The starting design is a helical minibinder of 82 residues, modelled against a non-specific lipid-transfer protein from Papaveroideae.

Target sequence: MAAPPSCNTVLNDLSPCLSYLSDKDPINLSTSCCHGIKELDKVVLEKKDRVTVCECIKSVLPEIGTIDNSRVQILLTKCGTKHKFLPRISSNMNCTK

Starting design: MKLTDKQVSEILEEFHRKEAKKAKKNGFTRADVDNHEKMIELGDILWKKFAKLWKKEYGEPTELLQNRFIVKQNLVFSKVFQ

The two are predicted to dock like this:
Amino acid sequence: MAAPPSCNTVLNDLSPCLSYLSDKDPINLSTSCCHGIKELDKVVLEKKDRVTVCECIKSVLPEIGTIDNSRVQILLTKCGTKHKFLPRISSNMNCTK
Amino acid sequence: MKLTDKQVSEILEEFHRKEAKKAKKNGFTRADVDNHEKMIELGDILWKKFAKLWKKEYGEPTELLQNRFIVKQNLVFSKVFQ
């Protein structure tokens, strides 16, 4: 059983996607975003890993602004992955379910 | 002595904006911003610089501050190199 990924790993992999996910003035989906998504897909294996990803995103909400959750939901498919490891992102997000 | 989330975000944004403009002047390109490995390498260099400045002004930087630094780098560089 591998330990959950660190927030450093999660956020380095996910940060190229944040401009695509932005509600305001989104930028087209980049190859670096999909590269990071594929890398995260490899390490997010269990529920506790998804909780970790959620907490890492929550910790950086002050920086990332308003997110278009419809783009969050389809991002993994657009990058060719099938895991649903990204949560809905909002100011009140709850990582415990 | 206590900074707000907005104040921290402004400090992070200003630092990355200055560094992105320097990088652009020094030949960094949009292709480099799209290069995951190059952005991580630059981020490590910039974090070391930022952490020294932060320590001098505010004390020991936290892991939370580093998390915010990482995401702000990409957001700012994406805008500057848009």
């Amino acid at each position: 059983m591998a330990a959950p990924p660190s927030c450093n790993t999660v956020l380095n992999d996910l940060s190229p996607c944040l401009s695509y996910l932005s509600d305001k003035d989104p930028i087209n989906l980049s190859t670096s975003c999909c590269h990071g998504i594929k890398e995260l897909d490899k390490v997010v294996l269990e529920k506790k890993d998804r909780v970790t990803v959620c907490e890492c995103i929550k910790s950086v909400l002050p920086e990332i602004g308003t997110i278009d959750n419809s783009r969050v939901q389809i991002l993994l498919t657009k990058c060719g992955t099938k895991h649903k490891f990204l949560p809905r992102i909002s100011s009140n997000m709850n990582c415990t379910k | 002595m206590k900074l707000t989330d907005k104040q921290v975000s402004e400090i992070l944004e200003e630092f990355h904006r200055k560094e992105a403009k320097k990088a652009k002047k020094n030949g960094f390109t949009r292709a480099d911003v799209d290069n995951h490995e190059k952005m991580i390498e630059l981020g490590d260099i910039l974090w070391k610089k930022f952490a020294k400045l932060w320590k001098k002004e505010y004390g020991e930087p936290t892991e939370l501050l580093q998390n915010r630094f990482i995401v702000k780098q990409n957001l700012v560089f994406s805008k500057v190199f848009q």

The binder makes most of its contacts through helix 4. There, Asn67, Ile70, Val71, Asn74 and Leu75 cover a helical patch of the target that includes Leu11, Ser15, Pro16, Leu18 and Val60, while Arg68 and Lys72 form salt bridges with target Glu63. Binder helix 1 reaches target Pro62 and Glu63, and helix 3 lies against target Asn12, Asp13 and His35. All structures and outcomes here are computed, with each variant judged by prediction and none by experiment. Every swap is in the binder and is made on the best design so far.

Ile40Val in helix 3 and Ser78Glu in helix 4 together make the modelled interaction stronger. Val40 keeps the contact with target Asn12 using a smaller side chain. Ser78 only grazes target Ser19 and Ile27, and the longer glutamate brushes Pro16 as well. Elsewhere, binder Asn67 gains a hydrogen bond to target Ser59, while Val71 and Leu75 lose some hydrophobic packing. Neither swap can be credited alone, and both are carried forward.

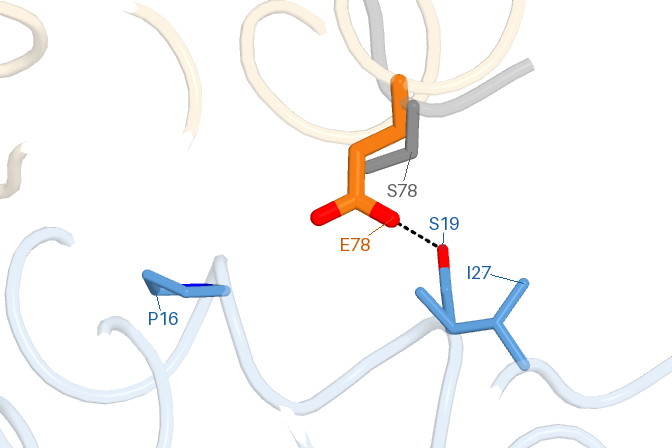
Ser78Glu near target Pro16, Ser19 and Ile27, with the old side chain in gray, the new one in orange and target residues in blue. In every panel, a dashed line is a polar contact in that particular model; the discussion ignores those that don't recur across predictions.

With Leu12Val in helix 1 and Leu75Ile in helix 4, predicted affinity is lower. Val12 gives up leucine's faint contact with target Glu63. Ile75 settles against target Ile64, whereas leucine skims Leu18, Ser19 and Glu63. The contacts offer no clear cause, although both new residues are beta-branched and generally favor a helix less than leucine does. Both leucines stay.

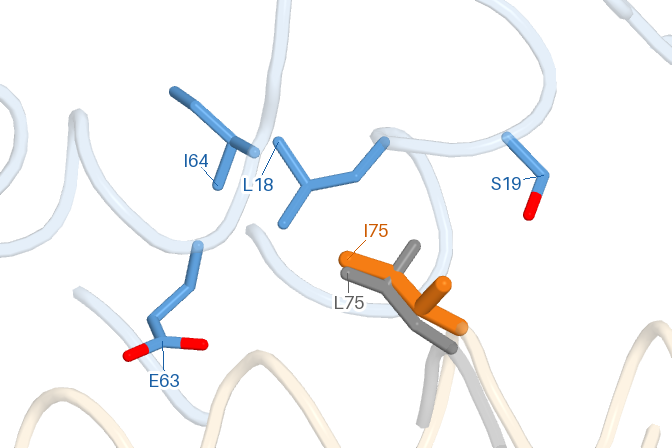
Leu75Ile with target Leu18, Ser19, Glu63 and Ile64.

Asn74Gln, by itself, improves the modelled interface. Both amides lie against target Ser15 and Pro16, so the gain does not come from a new partner. Glutamine's extra methylene may fit that surface more comfortably, and it also suits a helix better. Gln74 joins the best design so far.

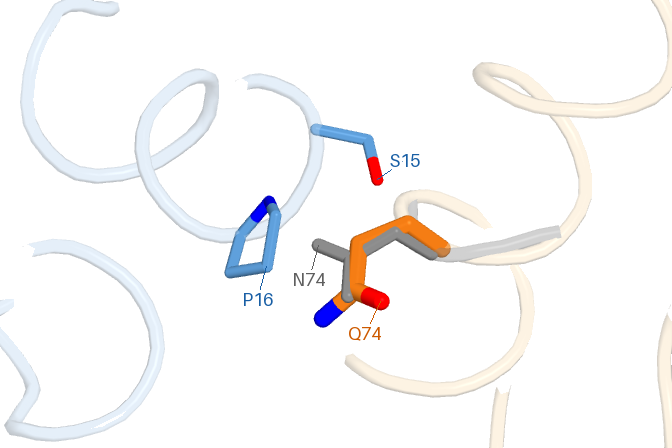
Asn74Gln beside target Ser15 and Pro16.

Pairing Asp34Thr in helix 2 with Lys72Ala in helix 4 leaves predicted affinity about the same. Binder position 34 grazes target Ser32 either way. Alanine loses the lysine's salt bridge to target Glu63, which suggests that this bridge is dispensable, perhaps because binder Arg68 pairs with the same glutamate. Neither swap is kept.

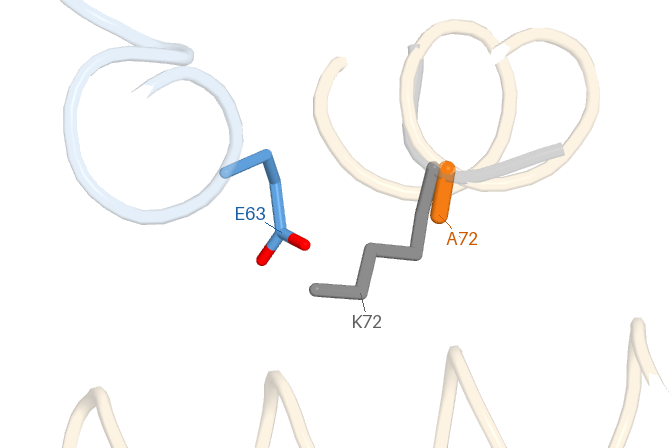
Lys72Ala next to target Glu63.

The modelled interaction gets much weaker with Leu12Tyr and Asp34Val. Before and after, binder position 12 makes only glancing contact with target Glu63, and position 34 with target Ser32, so the contacts do not explain the drop. Tyrosine might disturb the binder's own packing, but the pair cannot be separated, and both are dropped.

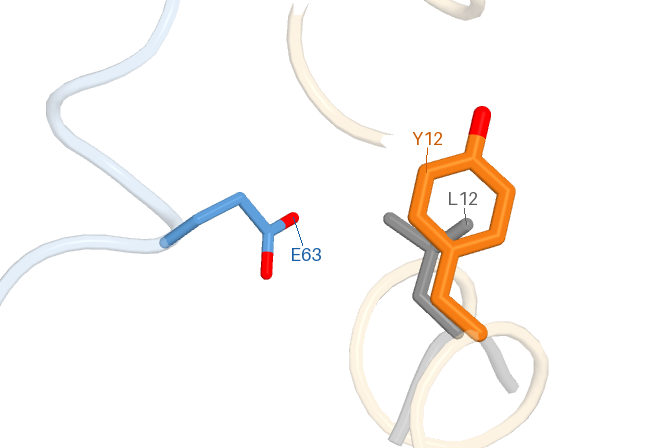
Leu12Tyr near target Glu63.

Glu78Leu makes the modelled interface deteriorate. In the best design so far, Glu78 now forms a hydrogen bond with target Ser19. Leucine has no polar group to replace it and merely brushes Ser19 and Ile27. Losing the bond is the likely cost, and a new contact between binder Val71 and target Ser15 does not make up for it. Glu78 remains.

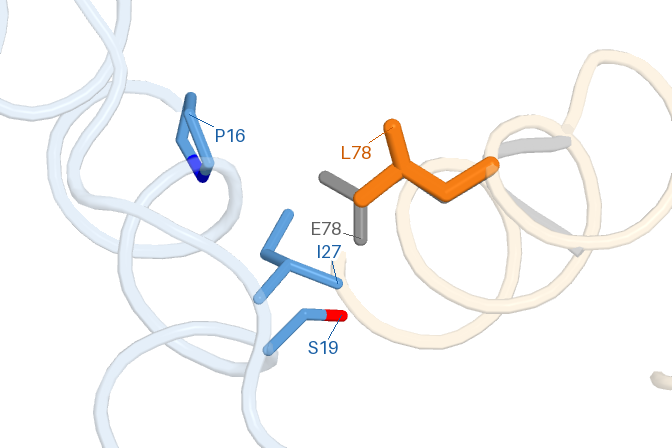
Glu78Leu with target Pro16, Ser19 and Ile27.

For His36Leu in helix 3 and Gln73Lys in helix 4, predicted affinity is higher. His36 rests against target Asn12 and His35, while leucine keeps only His35, whose ring can accommodate a nonpolar neighbor. Gln73 has no lasting contact with the target, and lysine just reaches Asn12. These small changes do not reveal which swap helps, and both are carried forward.

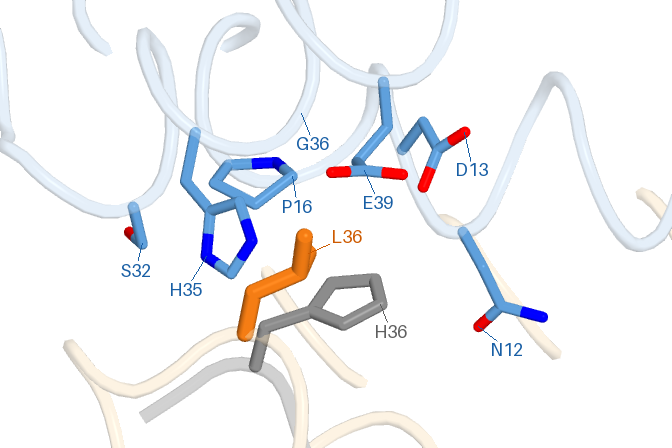
His36Leu among target Asn12, Asp13, Pro16, Ser32, His35, Gly36 and Glu39.

Combining Glu63Leu and Gln74Val, both in binder helix 4, weakens the modelled interaction sharply. The binder's Glu63 has only a slight contact with target Cys7, and leucine has no steady partner. Val74 still meets target Ser15 but loses Pro16. Binder Leu75 draws closer to target Ser19 and Glu63, while Val71 loses target Glu63 and Glu78 loses its bond to Ser19. A short, branched residue at 74 may unsettle this stretch, though the other swap could contribute. The pair is discarded.

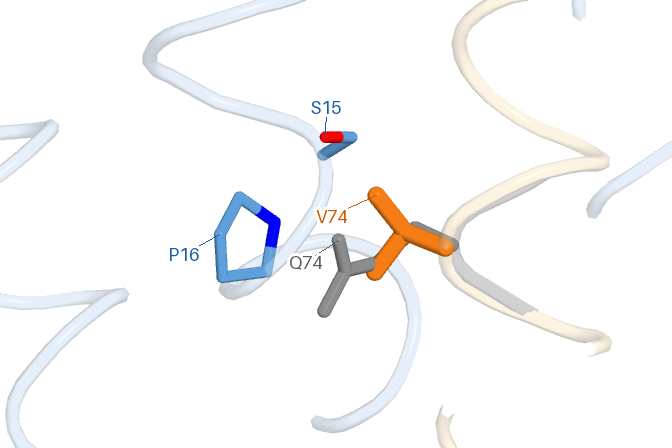
Gln74Val beside target Ser15 and Pro16.

Asp5Tyr in helix 1 with Glu78Asp produces no appreciable change in the modelled interface. Tyr5 keeps the contact with target Pro62 and adds a hydrogen bond to the backbone of target Glu63. Asp78 preserves the bond to target Ser19 and lies closer against Ser19 and Ile27. However, binder Asn67 loses its bond to target Ser59, and Arg68 comes away from target Val60 and Pro62. Gains and losses may cancel, and neither swap is adopted.

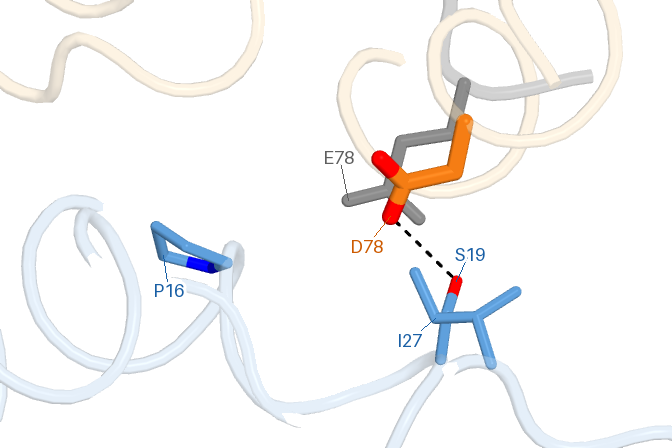
Glu78Asp with target Pro16, Ser19 and Ile27.

When Asp34Phe accompanies Glu78Asp, predicted affinity is essentially unchanged. Where Asp34 skims target Thr31 and Ser32, Phe34 lies against Ile27 and Ser30, and its backbone forms a hydrogen bond with Ser32. These additions bring no net benefit. Asp78 again holds target Ser19, suggesting that either carboxylate can do this job. The best design so far stands.

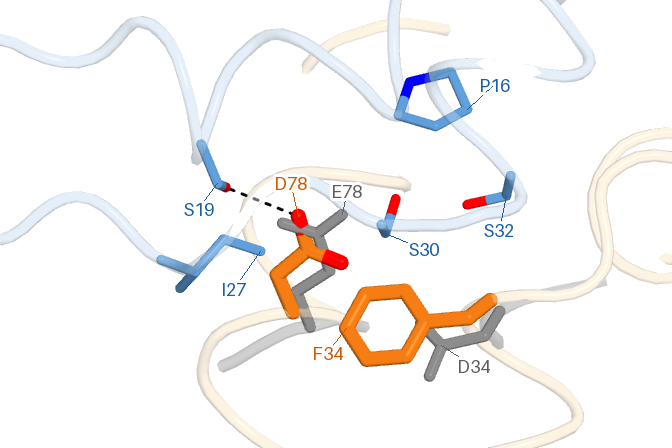
Asp34Phe and Glu78Asp with target Pro16, Ser19, Ile27, Ser30 and Ser32.

Val71Trp and Lys72Asn cause a large deterioration of the modelled interface. Val71 sits at its center, against target Leu11, Leu18, Val60 and Glu63, and tryptophan extends to Leu14, Ser15 and Ile64 too. Asn72 trades the salt bridge with target Glu63 for a hydrogen bond. Since the variant with Ala72 loses that bridge without apparent harm, the likelier cause is an indole too bulky for this hydrophobic patch. Both swaps are rejected.

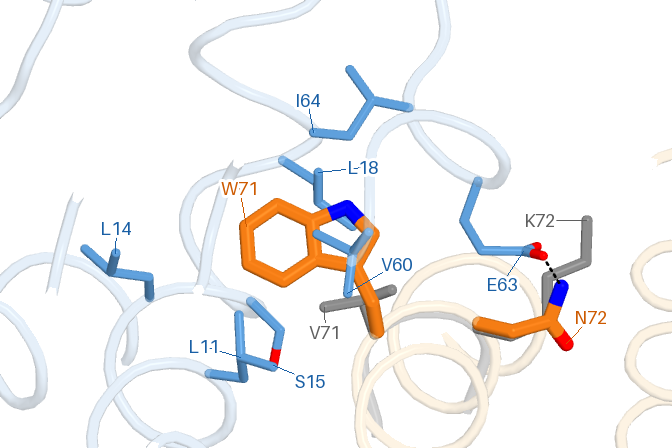
Val71Trp and Lys72Asn with target Leu11, Leu14, Ser15, Leu18, Val60, Glu63 and Ile64.

Leu64His and Ile70Met, both in helix 4, give a weaker modelled interaction. His64 turns a faint contact with target Ser59 into close packing and a hydrogen bond to its backbone, but binder Asn67 loses its own bond to that serine. Ile70 fits against target Asn8, Leu11 and Asn12, whereas flexible methionine only skims Asn8, Asn12 and Ser15. Binder Val71 also loses target Glu63. Looser packing at 70 is one plausible cause, and neither swap is retained.

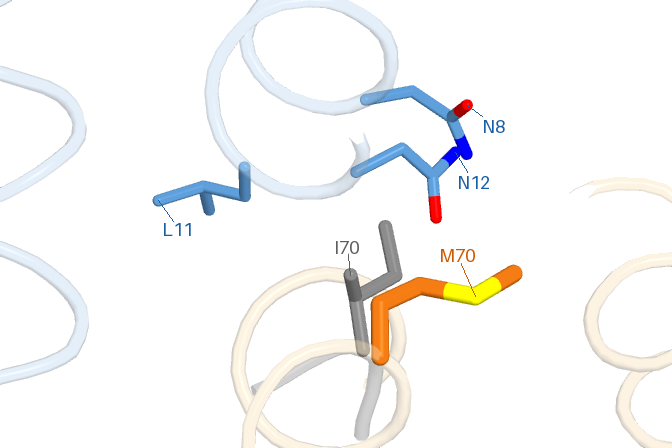
Ile70Met with target Asn8, Leu11 and Asn12.

Predicted affinity is far lower with Leu36His and Leu75Tyr. The restored histidine keeps target His35, adds Asn12 and forms a hydrogen bond with Asp13. Tyr75 moves from leucine's light contacts to lie against target Ser19 and Ile27, bonding to the backbone of Lys24 and Asp25. Binder Lys79 gains a salt bridge to that aspartate. Meanwhile, binder Val71 loses target Leu18 and Glu63, and Glu78 loses its bond to Ser19. The new peripheral contacts may come at the expense of central ones, so the two leucines stay.

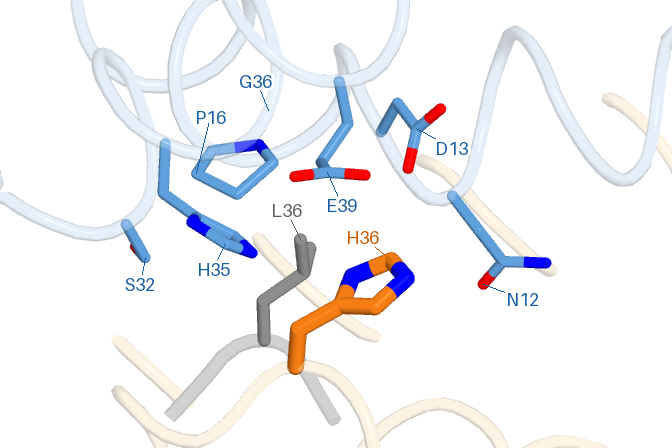
Leu36His among target Asn12, Asp13, Pro16, Ser32, His35, Gly36 and Glu39.

Ile70Phe alone makes the modelled interaction much weaker. The ring still meets target Asn8 and Asn12 but loses Leu11, and the neighboring binder Val71 loses target Glu63. Methionine at 70 shows the same losses, which suggests that isoleucine's compact, branched shape is what fits against Leu11. Ile70 is kept.

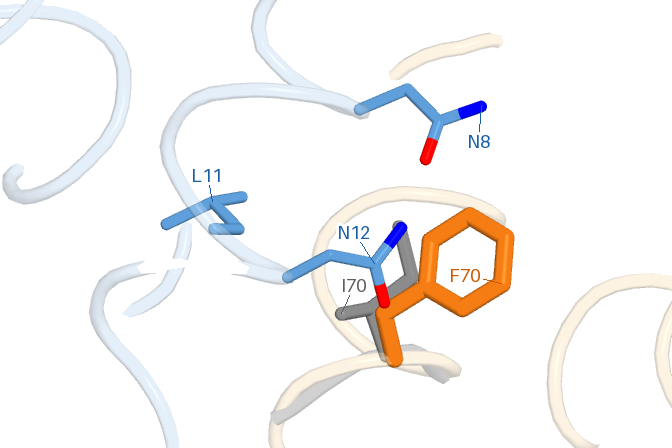
Ile70Phe with target Asn8, Leu11 and Asn12.

With Leu36Gln and Asn67Val, the modelled interface deteriorates greatly. Gln36 exchanges the contact with target His35 for a hydrogen bond to the backbone of Asn12. Val67, in helix 4, keeps target Leu11 and adds Cys7 and Val60, but cannot make asparagine's hydrogen bond to Ser59. Either loss could be responsible, and neither swap goes forward.

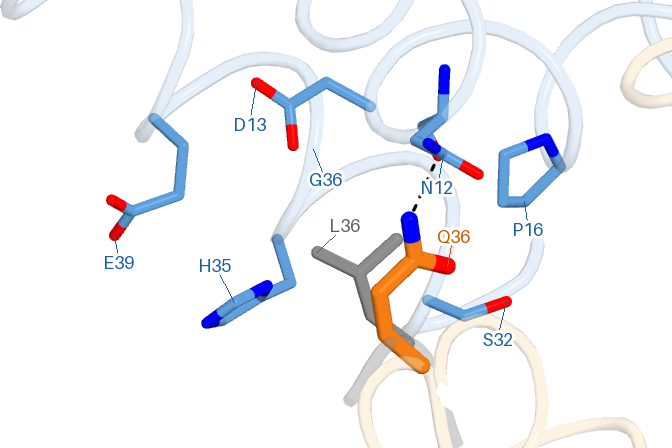
Leu36Gln among target Asn12, Asp13, Pro16, Ser32, His35, Gly36 and Glu39.

Leu75Phe lowers predicted affinity. Leucine lightly touches target Leu18, Ser19 and Glu63, while phenylalanine presses against Leu18, Ser19, Ser22 and Ile64. Binder Glu37 gains a hydrogen bond to target His35, but Val71 loses target Glu63, as it does with Tyr75. An aromatic ring here may shift helix 4 out of its preferred seat. Leu75 remains.

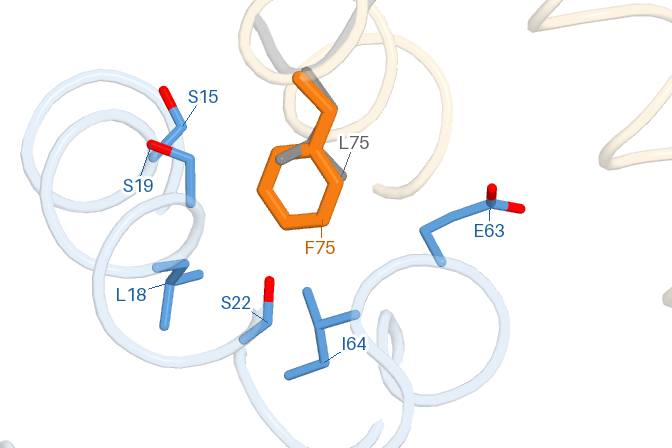
Leu75Phe with target Ser15, Leu18, Ser19, Ser22, Glu63 and Ile64.

The best design overall carries His36Leu, Ile40Val, Gln73Lys, Asn74Gln and Ser78Glu. Its modelled interaction is far stronger than that of the starting design, and its interface is predicted with confidence.

Final design: MKLTDKQVSEILEEFHRKEAKKAKKNGFTRADVDNLEKMVELGDILWKKFAKLWKKEYGEPTELLQNRFIVKKQLVFEKVFQ

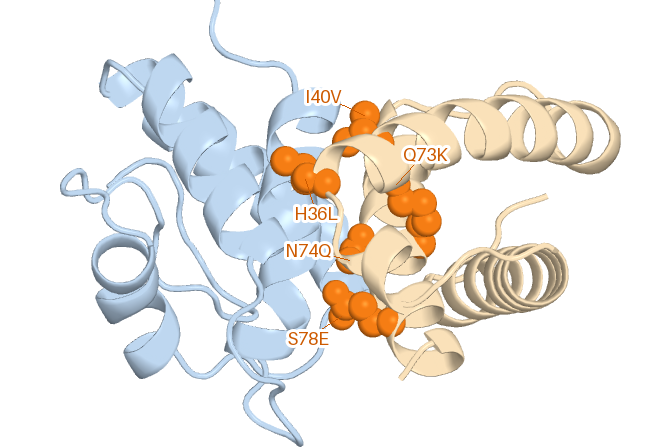
The final complex, with the target in pale blue, the binder in pale orange and side chains that differ from the start as orange spheres.

For this target, the predictions favor a helix with compact hydrophobic side chains at its center: binder Ile70 against target Asn8, Leu11 and Asn12, Val71 against target Leu11, Leu18 and Val60, and a lightly engaged Leu75 alongside. Around these they favor polar residues, with Gln74 over target Ser15 and Pro16, a carboxylate at 78 for target Ser19 and, less certainly, Asn67 for target Ser59. Binder Arg68, never varied, pairs with target Glu63, while Lys72 appears less important. Leu36 against target His35 and Leu12 in helix 1 look worth keeping, although both are tested only in paired swaps.

The predictions disfavor aromatic rings at binder positions 70 and 75, and probably 71, as well as leucine at 78. Extra contacts at the rim, as from positions 5 and 34, bring no net predicted gain in the pairs tried, so preserving the central fit appears to matter more than touching more of the target.